A protein surface that mixes aromatic and aliphatic side chains with exposed backbone poses a double problem: a binder must cover the nonpolar groups without stranding the polar ones away from water. The target here, a C1q domain-containing protein, presented such a surface across a helical stretch and its neighboring loops and strands. All structures were computational models, and the binding outcomes were estimated from them rather than measured.

Target sequence: MANLPVPVWATNFAPGQFDTAASMNVIGNNGTFLTNPPLFVGTQSTVQSVPNSTWTALALDTTQTDLYGGHSNTTNSSRYTAQVTGWYTVCGTAAYVPNSTGFRTARIQVNGAAIPGAETYGPNNGTAESVIVTPTRDVYLTANDYVEVASWQNSGGALNTSVGGETRCALFVRYSHA

Starting design, a 77-residue helical minibinder: SSEEAEEEFRELLNELQKQQQELLKQGIDNEEYKEAIRALIQELEAFSNSHDSEAIGASPEEMKAFVNRLKKLFFGQ

The two are predicted to dock like this:
Amino acid sequence: MANLPVPVWATNFAPGQFDTAASMNVIGNNGTFLTNPPLFVGTQSTVQSVPNSTWTALALDTTQTDLYGGHSNTTNSSRYTAQVTGWYTVCGTAAYVPNSTGFRTARIQVNGAAIPGAETYGPNNGTAESVIVTPTRDVYLTANDYVEVASWQNSGGALNTSVGGETRCALFVRYSHA
Amino acid sequence: SSEEAEEEFRELLNELQKQQQELLKQGIDNEEYKEAIRALIQELEAFSNSHDSEAIGASPEEMKAFVNRLKKLFFGQ
């Protein structure tokens, strides 16, 4: 997947630069960004064992879309790294195998730390998967900041994530505005 | 003249960039503007392919027509 170019701003088009490919590419690339802003959709297809009572970032080894190359399925695979400074809309899902003890959570993290108003506590489910969805949260990110979905669970032991069907850990990130 | 056409084109590019920056501040949800941007990308590619990226072969009339098409797309001229 070829990464789309990030915008270049504050260039003043000076005399003598009128017809250069660079000048036209600046306007064209900025236009492409406006019509195809950053969008990331990542999911988990390999079981992850989440330790008891330990905030754990959820690995995302399957990418549906990543227009600006903010994610790797193999290196720091829990992260989406912002390539452009601005406001992003972020939502994540934690999904677990059935277990009747304790409760499950999901939160959005920025640079490994919790942020206000981005955490959900939910019940266990002893007969089906537990699915905990974070709020859909607007988050301001500076370029190179990263976001993750993380989970905490207190089943009394390590608990596997769900990968057998459509209930999956996931992270969704969309650029909104500057 | 050729100098006038080039100056008009540079002024248009600067105006377009300011508009692009302003739209980013307001949010990317204007479908009419997005359509104009897609048309802009097509015009830039067509102009580059027809006249080289240097655009030295374009006549003043061709350059002015190009500028007027872009103005109509973005400013309703």
């Amino acid at each position: 997947m070829a990464n789309l170019p990030v915008p270049v701003w504050a260039t003043n088009f000076a005399p003598g630069q009128f017809d250069t490919a660079a000048s036209m590419n600046v306007i064209g690339n900025n236009g492409t960004f406006l019509t195809n802003p950053p969008l990331f959709v990542g999911t988990q297809s390999t079981v992850q064992s989440v330790p008891n009572s330990t905030w754990t970032a959820l690995a995302l080894d399957t990418t549906q879309t990543d227009l600006y190359g903010g994610h790797s399925n193999t290196t720091n695979s829990s992260r989406y790294t912002a390539q452009v400074t601005g406001w992003y809309t972020v939502c994540g899902t934690a999904a677990y195998v059935p277990n009747s003890t304790g409760f499950r959570t999901a939160r959005i993290q920025v640079n490994g730390a919790a942020i206000p108003g981005a955490e959900t506590y939910g019940p266990n489910n002893g007969t089906a998967e537990s699915v905990i969805v974070t709020p859909t949260r607007d988050v301001y990110l500076t370029a190179n900041d990263y976001v993750e979905v993380a989970s905490w669970q207190n089943s009394g032991g390590a608990l596997n994530t769900s990968v057998g069907g459509e209930t999956r850990c996931a992270l969704f990130v969309r650029y909104s505005h500057a | 003249s050729s100098e006038e056409a080039e100056e008009e084109f540079r002024e248009l590019l600067n105006e377009l960039q300011k508009q692009q920056q302003e739209l980013l501040k307001q949010g990317i949800d204007n479908e009419e503007y997005k359509e104009a941007i897609r048309a802009l990308i097509q015009e830039l590619e067509a102009f580059s392919n027809s006249h080289d990226s240097e655009a030295i072969g374009a006549s003043p009339e061709e350059m002015k027509a190009f500028v007027n098409r872009l103005k109509k797309l973005f400013f309703g001229q």

Each step was compared with the parent, the best design up to that point. Substitutions always refer to the binder.

In step 1, Q20P was predicted to weaken binding. Gln20, in the binder's first helix, had packed against target Trp9, Asn30 and Leu34 and hydrogen-bonded to Asn30 and the Ile27 backbone. The variant could not be placed reliably on the target, plausibly because proline both removes the side-chain amide and distorts a helix.

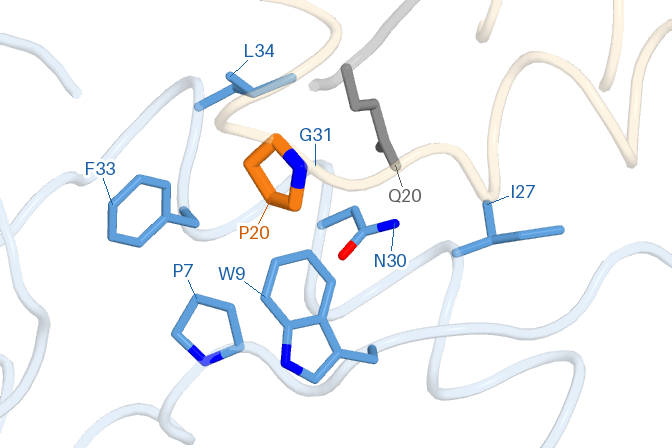
Q20P near target Trp9, Ile27, Asn30 and Leu34, with the old side chain in gray, the new one in orange and target residues in blue. In every panel, a dashed line is a polar contact in that particular model; only those that persist from model to model count as bonds in the text.

Step 2, L13P, also weakened predicted binding. Binder Leu13 had rested on target Phe13 and Ile27 from the same helix, and no dependable arrangement emerged with proline. Helix disruption and lost nonpolar contact were both possible causes.

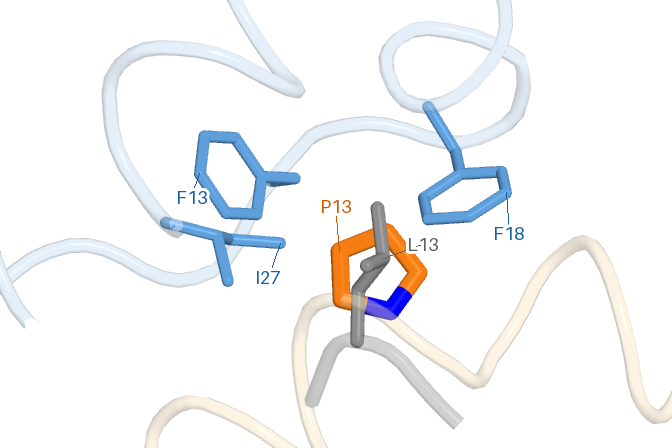
L13P beside target Phe13, Phe18 and Ile27.

Binding was likewise predicted to weaken with L24E in step 3. Binder Leu24, near the end of the first helix, had lain against target Trp9, Phe33, Leu34 and Tyr175, with a backbone hydrogen bond to Ala178. The variant's position was uncertain, probably reflecting the cost of putting a carboxylate among hydrophobic groups.

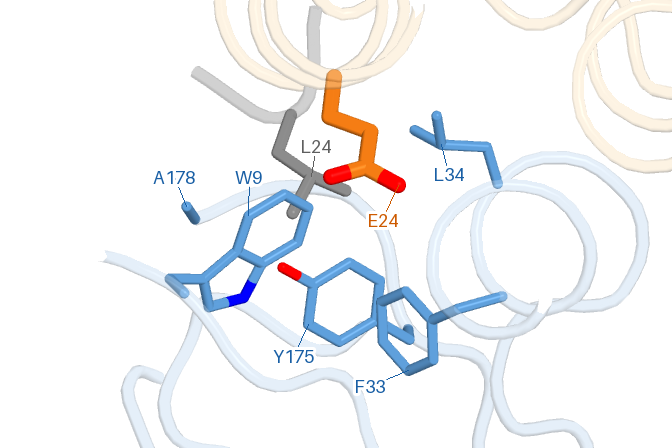
L24E, overlaid on the earlier pose, with target Trp9, Phe33, Leu34, Tyr175 and Ala178.

Step 4 combined F9L/I41K and was predicted to weaken binding. Binder Phe9 had touched target Phe18, while Ile41 in the second helix had touched target Thr32. The complex could no longer be modelled with confidence. Either the lost aromatic ring or the added charge could have been responsible, and the starting design remained the parent.

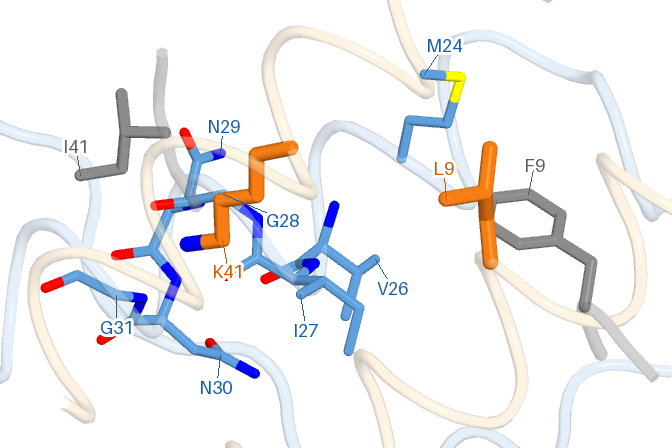
F9L/I41K, overlaid on the earlier pose, near target Met24 and Val26 through Gly31.

A55N, in step 5, left predicted binding essentially unchanged and was not kept. Neither alanine nor asparagine at this binder loop position made consistent contact with the target.

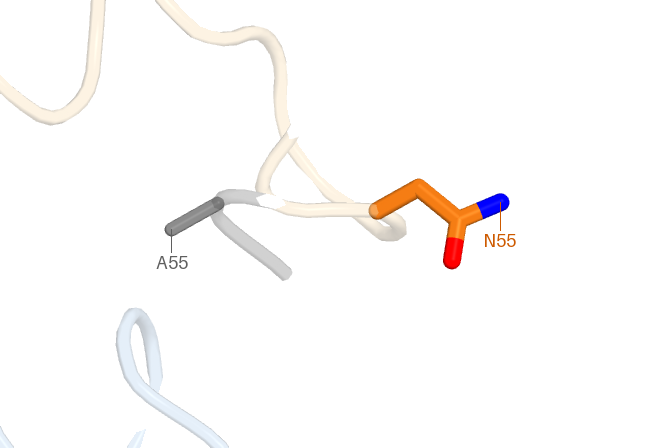
A55N, with the old binder overlaid on the new pose and no target residue close enough to draw.

In step 6, L40F made no appreciable difference to predicted binding and was set aside. Leu40 in the binder's second helix had only grazed target Ile27, whereas phenylalanine packed against Ile27 and Gly28. Binder Leu44 lost its own contact with Ile27, suggesting that the ring mainly redistributed the packing.

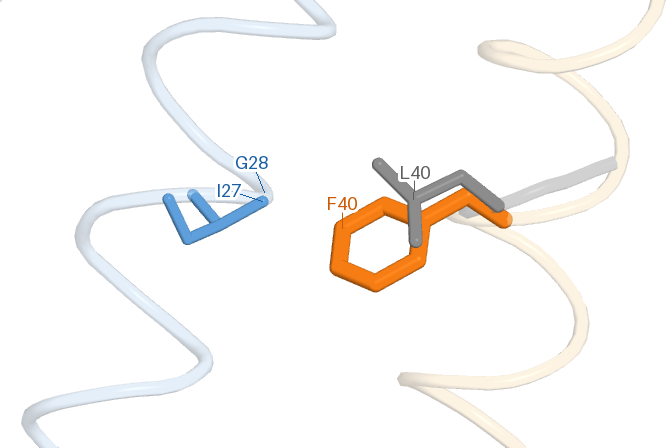
L40F beside target Ile27 and Gly28.

The N14Q/A55L pair of step 7 was predicted to bind about as well as the parent, which was retained. In the binder's first helix, Gln14 still touched target Phe13 but lacked the hydrogen bonds Asn14 had made to target Asn12 and the Phe13 backbone. Binder Arg10 now bonded to that backbone, and Leu55 reached target Met24, so gains may have offset losses.

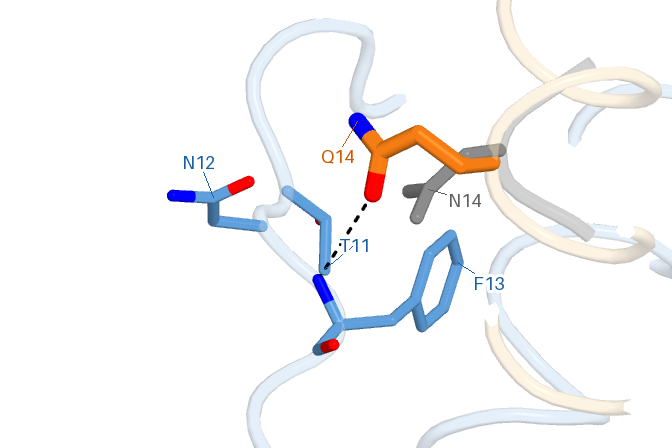
N14Q beside target Thr11, Asn12 and Phe13.

Step 8 introduced R10L/L13I, again with little predicted effect, and neither substitution was kept. Binder Arg10 had lain along target Phe13, Ala14 and Pro15, of which leucine reached only Pro15. Ile13 preserved the packing of Leu13 on target Phe13 and Ile27, which may explain the tolerance.

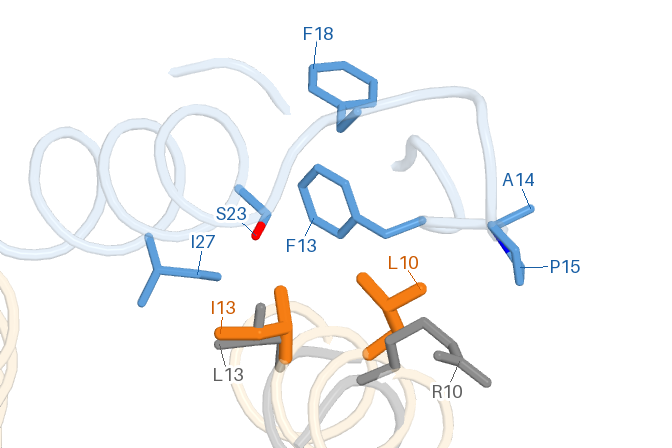
R10L/L13I with target Phe13, Ala14, Pro15, Phe18 and Ile27.

In step 9, L73Q was predicted to strengthen binding greatly, and the variant became the parent. Leu73, in the binder's third helix, had made no persistent target contact. Glutamine packed against target Gly31 and hydrogen-bonded to Thr32 and the Gly28 backbone. Glycines leave a helix's backbone accessible, which probably suited an amide better than a hydrocarbon.

The change extended beyond that residue. Binder Phe66 gained packing on target Ile27, Arg69 bonded to the target Gly28 backbone, and the Ile56 backbone bonded to target Thr20. In the binder's second helix, Ile37 lost target Gly31 and Thr35, and Leu44 lost target Met24. The third helix thus appeared to take over part of the interface from the second.

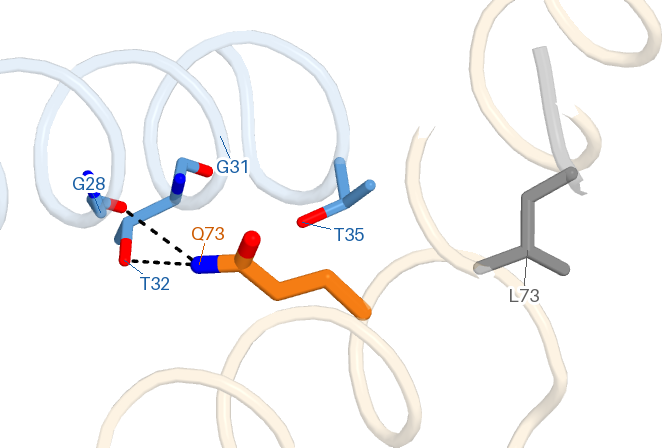
L73Q with target Gly28, Gly31, Thr32 and Thr35, the old binder overlaid on the new pose.

Step 10, N14Q/I28L, strengthened predicted binding further, and both substitutions were carried forward. Binder residue 14 touched target Phe13 before and after. In the loop following the first helix, Ile28 had contacted target Leu34, and leucine reached Pro37 as well. Binder Gln17 gained a hydrogen bond to the target Val8 backbone, while Arg10 lost target Ala14. Better nonpolar coverage by Leu28 was a plausible explanation, but neither substitution was tested alone.

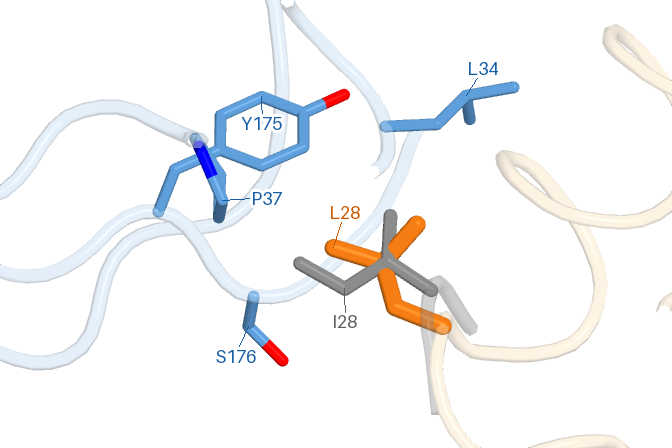
I28L beside target Leu34, Pro37, Tyr175 and Ser176.

Predicted binding held roughly steady with Q17K in step 11, so glutamine stayed. Both residues packed from the first helix onto target Trp9, Phe13 and Ile27, and the hydrogen bond moved from the target's Val8 backbone to that of Thr11. A long side chain ending in a donor seemed sufficient.

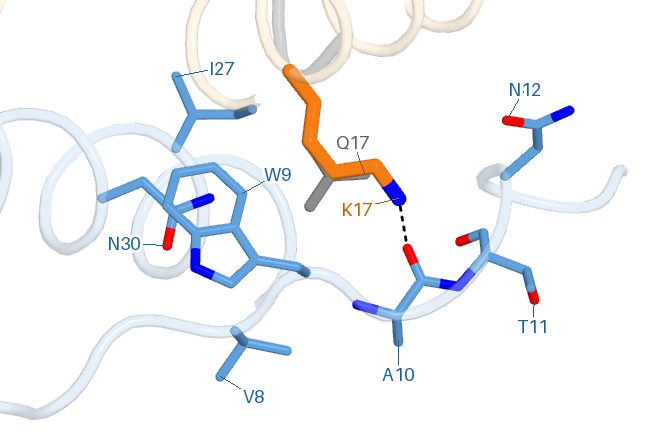
Q17K with target Val8, Trp9, Thr11 and Ile27.

For R10V/F66Y in step 12, the prediction was again little changed, and the parent stood. Binder Val10 kept the contacts of Arg10 with target Phe13, Pro15 and Phe18. In the third helix, Tyr66 retained target Met24 but exchanged Ile27 for Ala21. Binder Glu6 and Glu7 gained contacts with target Gly16 and Pro15, respectively, without evident net benefit.

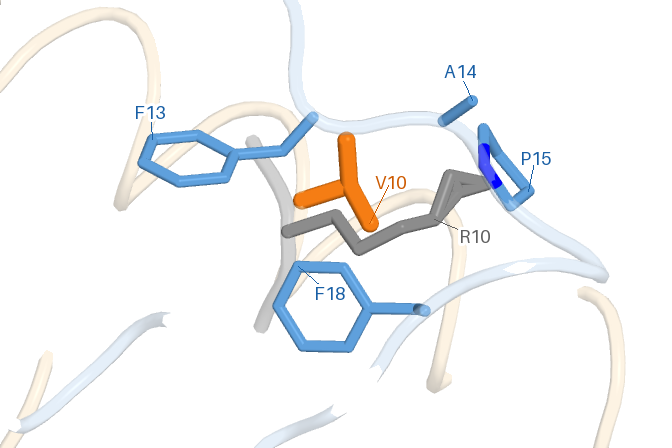
R10V beside target Phe13, Ala14, Pro15 and Phe18.

L24A, in step 13, was predicted to strengthen binding and was adopted. Alanine kept the contact with target Trp9 and the backbone hydrogen bond to Ala178, but gave up leucine's packing on Phe33, Leu34, Tyr175 and Ala178. Binder Leu28 gained target Tyr175, while Gln20 lost target Trp9. The contacts did not fully explain the gain, although a smaller residue may have let the adjoining loop settle closer. The earlier glutamate result therefore probably reflected charge more than the loss of leucine.

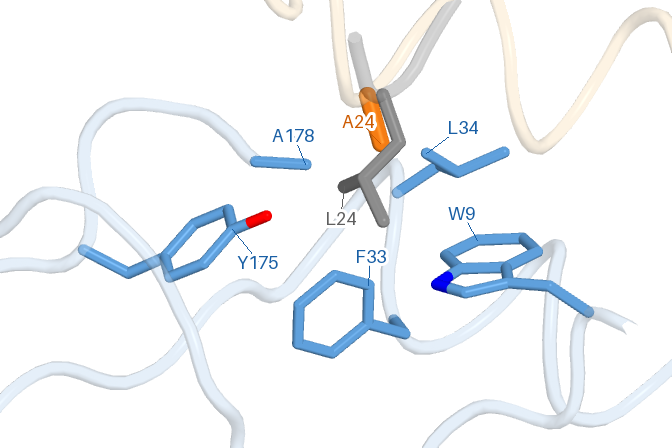
L24A with target Trp9, Phe33, Leu34, Tyr175 and Ala178.

Step 14 applied L13I alone, which was predicted to weaken binding sharply and was rejected. Binder Leu13 by then contacted target Phe13, Phe18, Ser23 and Ile27, and isoleucine lost both aromatic rings. Binder Arg10 lost target Pro15 and its bond to the Phe13 backbone, and Gln17 lost target Phe13. New contacts from binder Phe9 and Gln20 did not compensate. Isoleucine had been tolerated alongside R10L in the starting design, so its branching near the backbone may have become costly only in this more extensive packing arrangement.

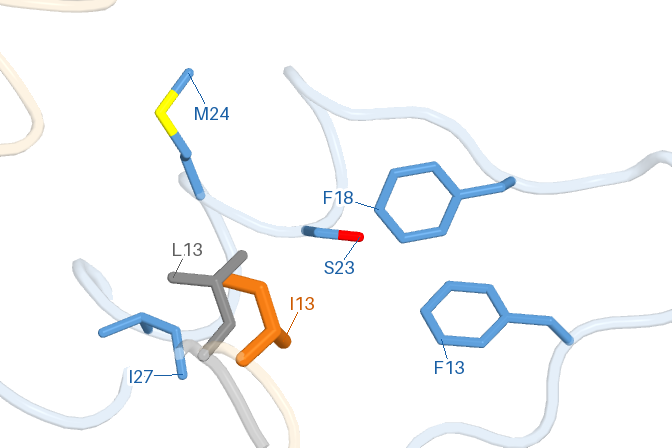
L13I with target Phe13, Phe18, Ser23, Met24 and Ile27.

In step 15, E6G/Q21F was predicted to leave binding much the same and was not kept. In the first helix, glycine gave up the contact of Glu6 with target Phe18, while Phe21 touched target Trp9 just as Gln21 had. Binder Ala58 and Met63 gained target Met24 and Phe74 gained target Gly31, but Leu13 lost target Ser23 and Leu28 lost target Leu34.

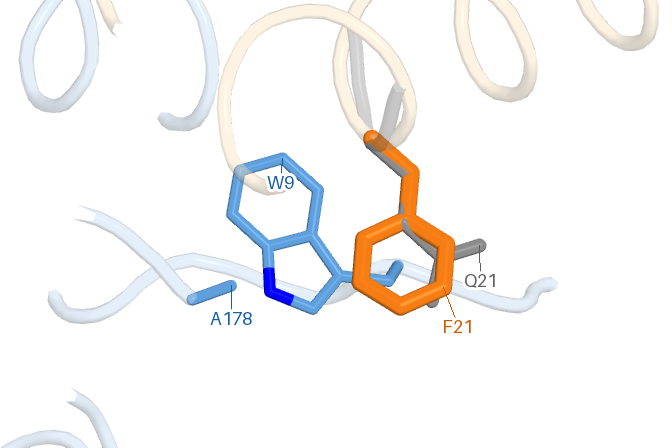
Q21F beside target Trp9 and Ala178.

The best design carried N14Q/L24A/I28L/L73Q. It had a confidently modelled interface and was predicted to bind far more strongly than the starting design.

Final sequence: SSEEAEEEFRELLQELQKQQQELAKQGLDNEEYKEAIRALIQELEAFSNSHDSEAIGASPEEMKAFVNRLKKQFFGQ

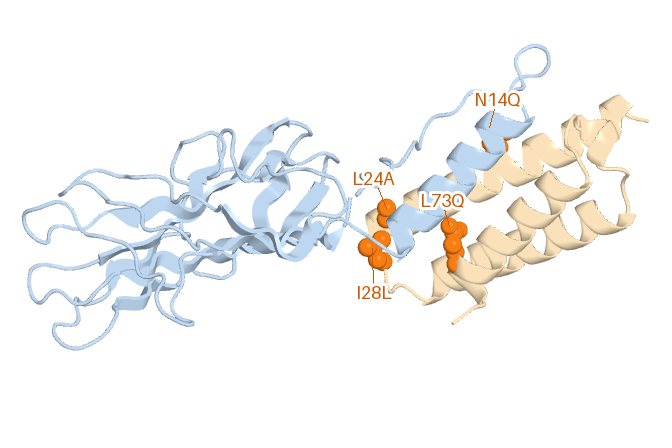
The final complex, with the target in pale blue, the binder in pale orange and side chains that differ from the start as orange spheres.

Overall, the predictions favored a binder whose first helix covered target Trp9, Phe13, Phe18 and Ile27, with leucine at position 13, a long hydrogen-bond donor at 17 and glutamine at 20. They favored a small, uncharged residue at binder position 24, and the best design placed Leu28 against target Leu34, Pro37 and Tyr175. The largest predicted gain came from glutamine at 73, which joined binder Arg69 in bonding to target Thr32 and the Gly28 backbone. Binder positions 10 and 55 appeared permissive, and added aromatic bulk at 21 or 40 brought no evident benefit. The models argued against proline at 13 or 20, glutamate at 24, the F9L/I41K combination and, in the improved interface, isoleucine at 13.